# Mutations in a minibinder against an Hpt domain-containing protein

The target is an Hpt domain-containing protein from Nitratireductor.

Target sequence: MEHLTRQTLGDKALATEVLKLFQTQTLGLVDRMEAADIRNRRELAHALVGSARGIGAFRVAECAARIEKGETGPGEIMHLSSLIDEVHEFISSLS

Starting minibinder sequence: SAREELERAFRRGGLRRLIINFLRFPVVIRRSDGEENSEEEERENRLLARIFRRLGRDHPEVYEALAAEAAEDPELAELFARIFDD

All structures and changes in binding described here are computational predictions, not measurements.

## The edges of the helical interface

R12L+R50L gives a predicted loss relative to the starting design, which remains the template. Binder R12 has no stable contact with the target, whereas R50, on helix 2, forms a salt bridge with target E17 that leucine cannot make. That bridge is a possible cause, but the variant cannot be placed reliably on the target, so its contacts are unknown.

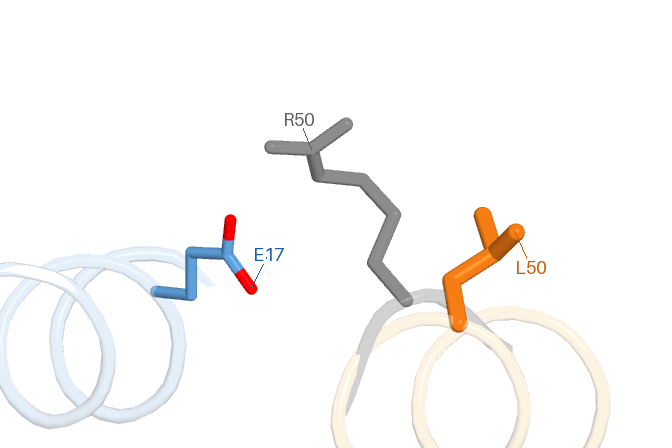
R50L beside target E17, with the old side chain gray, the new one orange and target residues blue. In every panel, a dashed line is a polar contact in that particular model; the description keeps to bonds found in a majority of the models.

L18Q+L48M leaves predicted binding about the same and is not kept. On helix 1, binder L18 lies against target V18 and G54; glutamine instead hydrogen-bonds to the backbone of target I55. M48, like the leucine before it, touches target L21. The binder shifts, losing some helix 1 contacts and gaining others near its N terminus, and these changes may offset one another.

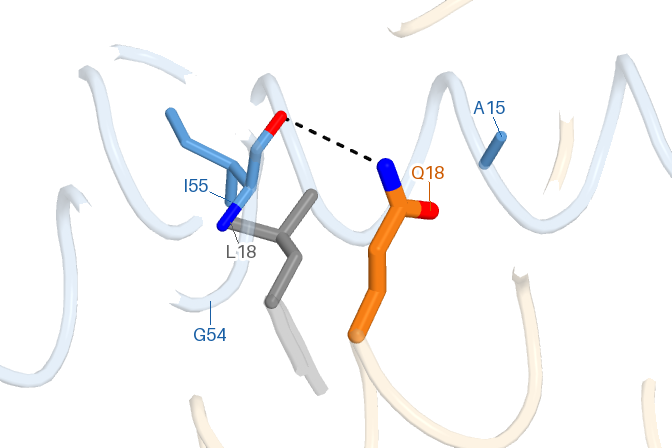
L18Q near target A15, G54 and I55, with the old binder laid onto the new pose.

With E40G+L47I there is a predicted gain, and the variant becomes the template. Both sites are on helix 2. Glycine gives up the salt bridge from binder E40 to target R32 and only grazes target T24, while I47 keeps the leucine's contacts with target K20 and L21. Binder R54 also reaches target D11. These contacts do not readily explain the improvement.

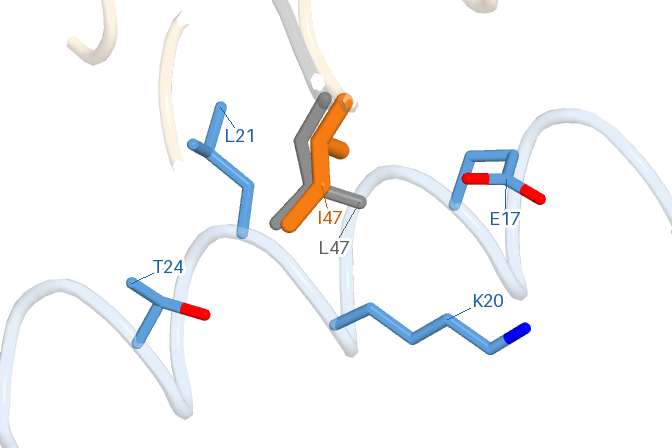
L47I among target E17, K20, L21 and T24.

## Around target L21 and Q25

P26Q alone produces a predicted gain and is carried forward. Binder P26, within helix 1, rests against target Q25, and glutamine turns that contact into a hydrogen bond. Binder F25 and I29 pick up contacts with target T26 and Q25 respectively, although F22 and S32 each lose one. The benefit probably comes from the new bond, from restoring a helical backbone NH that proline lacks, or from both.

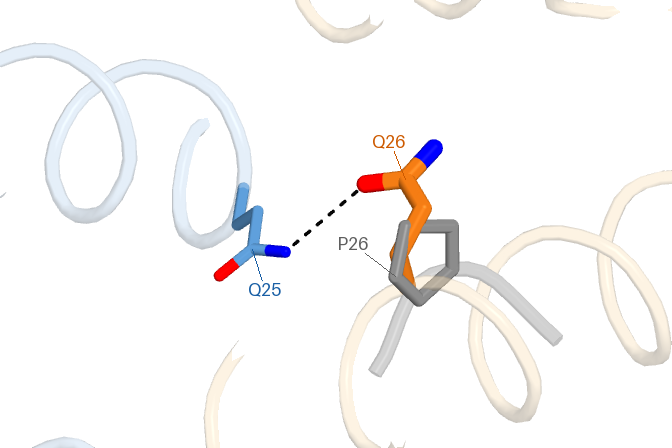
P26Q next to target Q25.

The reversion I47L is neutral in the prediction, so the template keeps isoleucine. Leucine still meets target L21 but no longer K20. Either isomer appears adequate here, which suggests that the earlier gain owed more to E40G, although the background now differs.

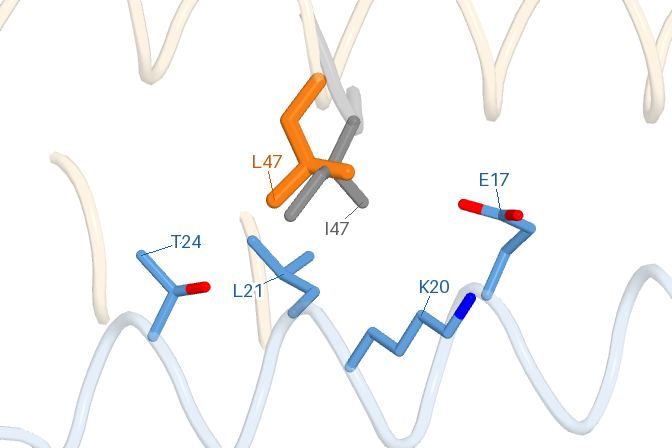
I47L with target E17, K20, L21 and T24.

I29L+N37Y brings no appreciable predicted change and is set aside. On helix 1, L29 preserves the isoleucine's contact with target Q25 and adds a backbone hydrogen bond to target R32, which binder S32 now also hydrogen-bonds. In the binder's loop, N37 skims target R32, while tyrosine finds no lasting partner. The added bonds yield no net benefit.

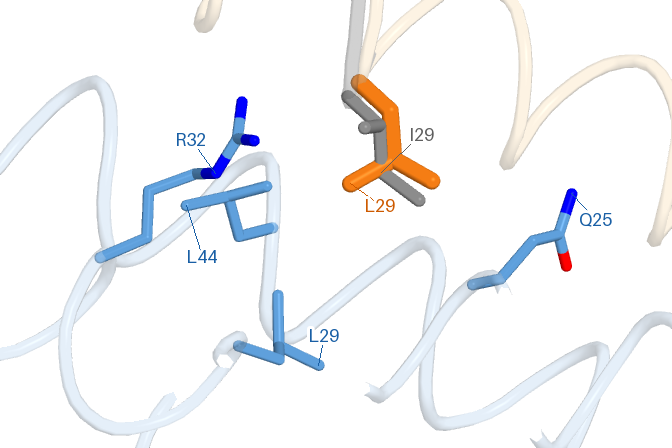
I29L near target Q25, L29, R32 and L44.

## Helix 1 and the patch around target L9

A large predicted loss follows L15I+R50M, and the template stands. Binder L15 nestles against target T8, L9 and L14, whereas isoleucine, which branches closer to the backbone, makes only glancing contact with T8. M50 stays against target E17 but cannot form the salt bridge. Either defect could be responsible; this is the second loss in which binder R50 is replaced.

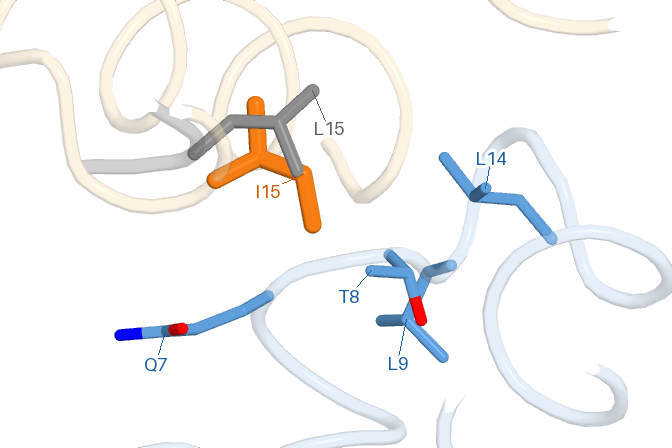
L15I beside target Q7, T8, L9 and L14.

R3P+R11M yields a predicted gain and becomes the new template. Binder position 3 has no consistent target contact as either residue. M11 touches target L9 as the arginine did, and binder H59 makes an added contact with target D11. An uncharged side chain may suit the leucine better, but the contacts change little and neither mutation can be credited alone.

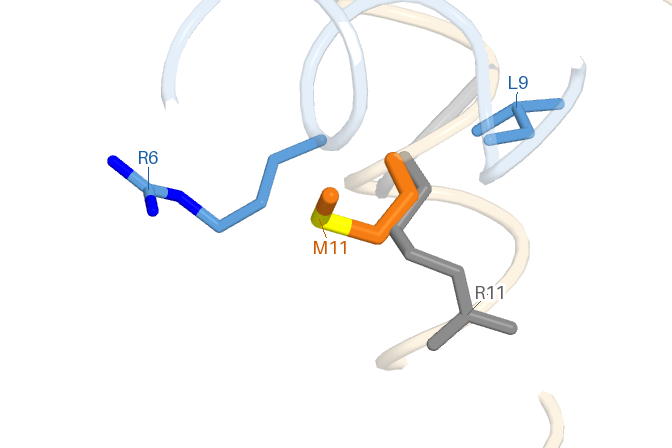
R11M near target R6 and L9.

For L15Q+F25Y the prediction is a large loss, and neither mutation is retained. Polar Q15 loses the leucine's hold on target T8, L9 and L14. Binder F25 fits among target Q25, T26, L29, A47, L48 and S51; tyrosine hydrogen-bonds to the Q25 backbone but lets go of T26, L48 and S51. The bond from binder Q26 to target Q25 also disappears. The hydroxyl may fit poorly in this largely nonpolar pocket, though both replacements of binder L15 now coincide with large losses.

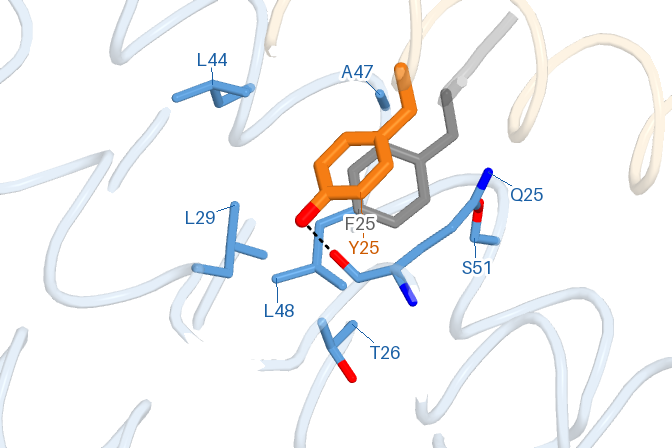
F25Y among target Q25, T26, L29, L44, A47, L48 and S51.

## The end of helix 1 near target R32 and L44

S32V+E44A registers a predicted gain and is adopted as the template. Binder S32 only brushes target R32 and L44, whereas valine settles against target N40 and L44. On helix 2, alanine withdraws most of the contact that E44 makes with target L21 and T24. Better nonpolar packing at position 32 could contribute, as could removing a charge from beside target L21.

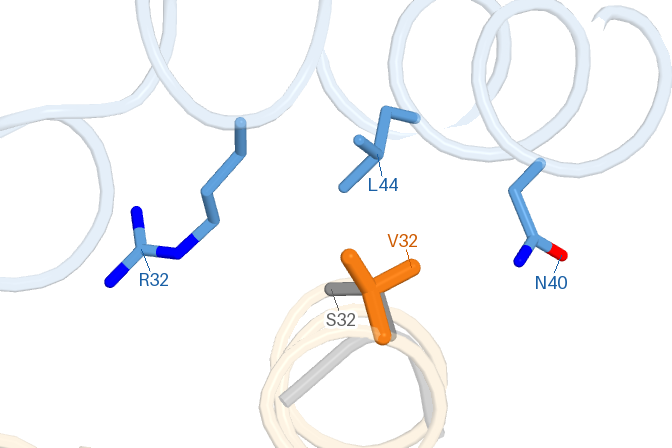
S32V with target R32, N40 and L44.

I19W+V32D incurs a large predicted loss and is dropped. Binder I19 scarcely reaches target V18, while tryptophan spreads over target L14, V18 and L21. D32 exchanges the valine's contacts with target N40 and L44 for a salt bridge to target R32. Elsewhere, binder L15 loses target L9 and binder F22 loses target I55. The bulky indole may disturb its neighbours, and the bridge may not repay the packing it replaces.

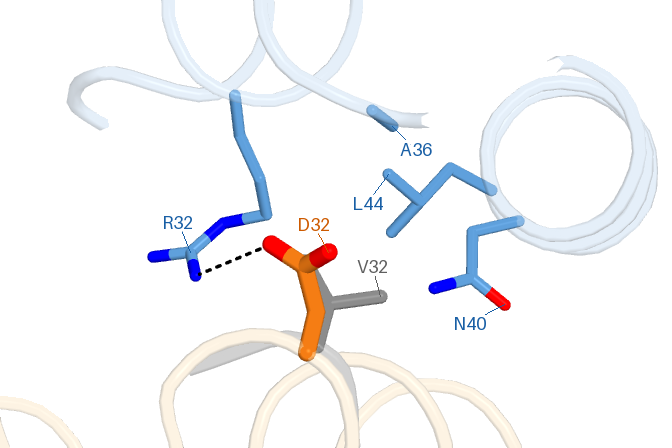
V32D near target R32, A36, N40 and L44.

Predicted binding holds level with M11L+I29Q, leaving the template as it is. Binder position 11 stays at the fringe of target L9 with either residue. Where I29 leans on target Q25, glutamine hydrogen-bonds to the Q25 backbone and to target R32. Position 29 thus seems to accept polar as well as aliphatic side chains.

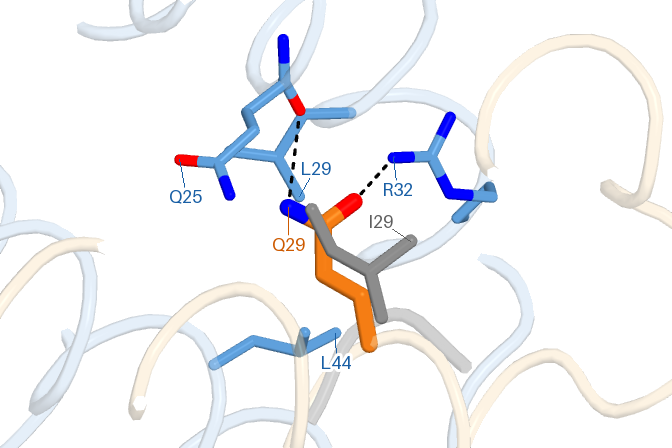
I29Q beside target Q25, L29, R32 and L44.

## The surface around target V18 and I55

F22L+V32T makes no clear predicted difference and is not carried forward. Binder F22, in the middle of helix 1, contacts target V18, L21, F22, S51 and I55. Leucine retains only V18 and L21, along with the backbone hydrogen bond to target Q25. T32, similar in shape to valine, keeps target N40 and L44. New contacts from binder M11, N21 and V28 may compensate for the missing ring.

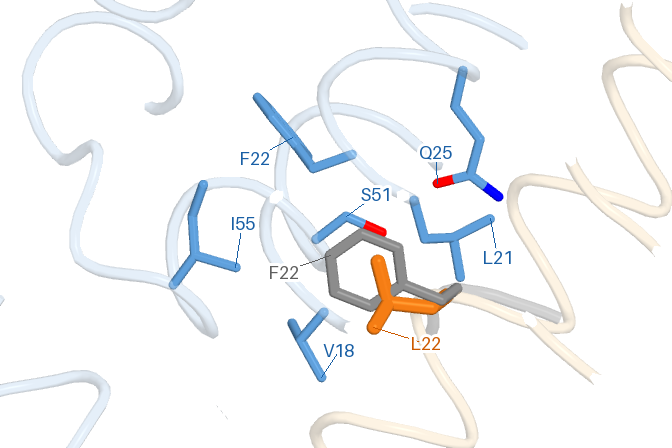
F22L among target V18, L21, F22, Q25, S51 and I55.

F22H on its own is also neutral in the model, and the template keeps phenylalanine. Histidine preserves the ring's contacts except that with target I55, and adds a second hydrogen bond to target Q25. Together with the leucine variant, this suggests that binder position 22 needs neither a phenyl ring nor direct contact with target I55.

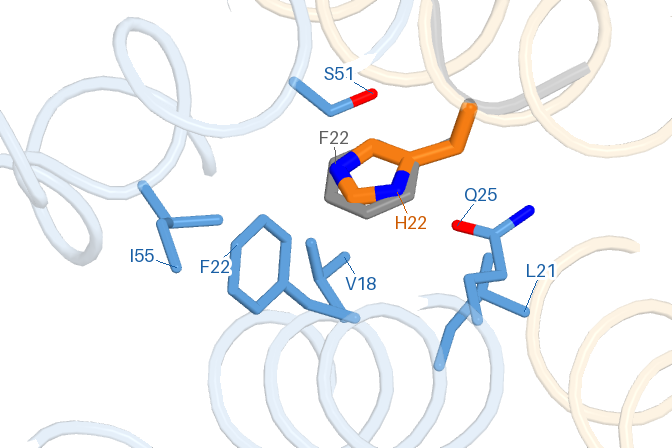
F22H with target V18, L21, F22, Q25, S51 and I55.

L18Y+V28R leads to a large predicted loss and is discarded. Binder L18 touches only target G54 in the template; tyrosine also reaches target V18, F22, S51 and I55 and hydrogen-bonds to target Q25. Binder V28 sits against target E43 and L44, but arginine makes just faint contact with target E43, H46 and A47. The binder moves, pulling its L15 away from target T8 and L9. The larger side chains may force a poorer fit despite the tyrosine's many contacts.

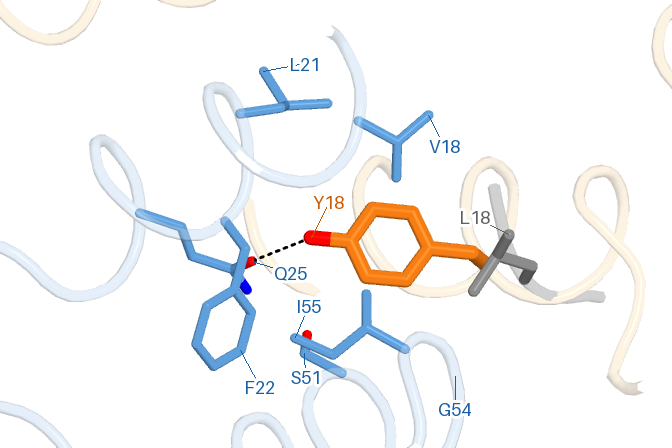
L18Y among target V18, L21, F22, Q25, S51, G54 and I55.

## The periphery of the interface

E41A leaves the prediction essentially unchanged and is not adopted. Neither glutamate nor alanine at this helix 2 position makes a persistent target contact, consistent with a site outside the binding surface.

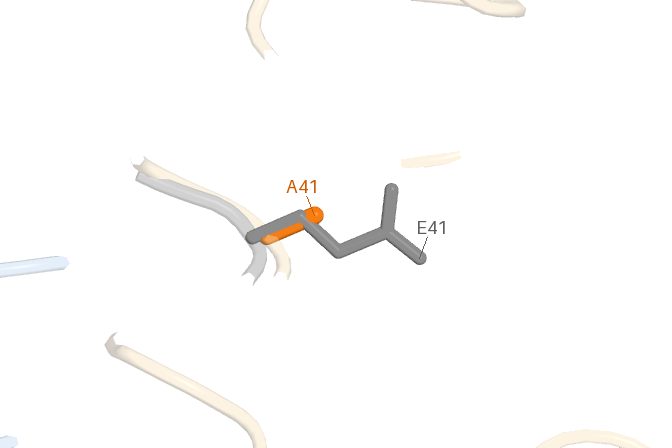
E41A, with no target residue close enough to be drawn.

D33Y+H59D comes out about even in predicted binding, so the template is retained. At the end of helix 1, tyrosine replaces the salt bridge from D33 to target R32 with packing against target R32 and L44, while binder E36 takes over the bridge. In the loop after helix 2, D59 loses the histidine's hydrogen bond to target D11 and most of its contact with target L9. The changes around target R32 may balance this, or the loop contacts may matter little.

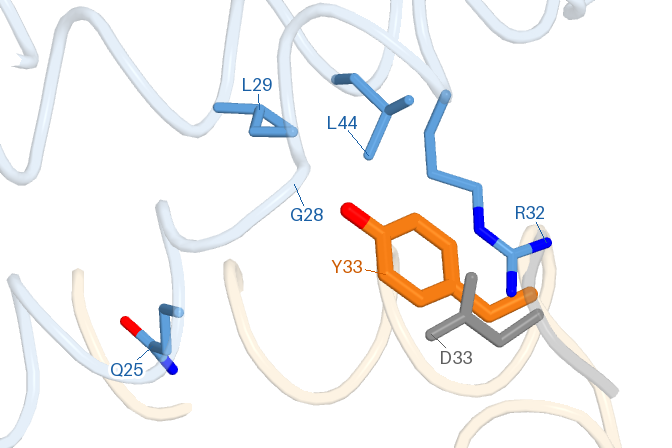
D33Y near target Q25, G28, L29, R32 and L44.

## The resulting design and the target's preferences

The best design carries R3P+R11M+P26Q+S32V+E40G+E44A+L47I. It shows a large predicted gain over the starting design, and its interface is modelled with confidence.

Final sequence: SAPEELERAFMRGGLRRLIINFLRFQVVIRRVDGEENSEGEERANRILARIFRRLGRDHPEVYEALAAEAAEDPELAELFARIFDD

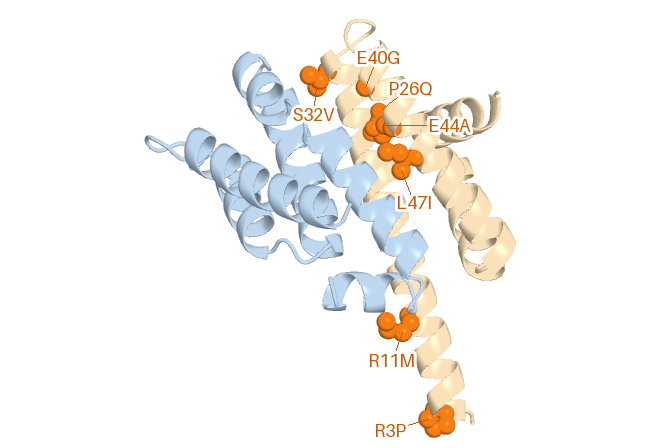
The final complex, with the target pale blue, the binder pale orange and side chains that differ from the start as orange spheres.

The predictions favor a mostly nonpolar face on helix 1: binder L15 against target T8, L9 and L14, F25 in the pocket lined by target L29, A47 and L48, and compact V28 and V32 over target L44. Binder position 22 covers target V18 and L21 and tolerates phenylalanine, histidine or leucine. Glutamine is preferred to proline at position 26, where it hydrogen-bonds to target Q25; this is the only gain traced to a single mutation.

On helix 2, the favored design covers target L14, V18 and L21 with aliphatic side chains at positions 47, 48 and 51. Around this core, binder R50 and R54 pair with target E17 and D11, and binder R31 and D33 with target E43 and R32. Binder E40 and E44 appear dispensable, and positions 29 and 41 are permissive.

The predictions argue against replacing binder L15 or R50, adding a hydroxyl to F25, putting aspartate at position 32, or placing bulky residues at positions 18, 19 and 28. Each warning rests on paired mutations, so individual blame is uncertain. Across these variants, extra contacts and polar bonds do not make up for the predicted losses that accompany disturbed nonpolar packing.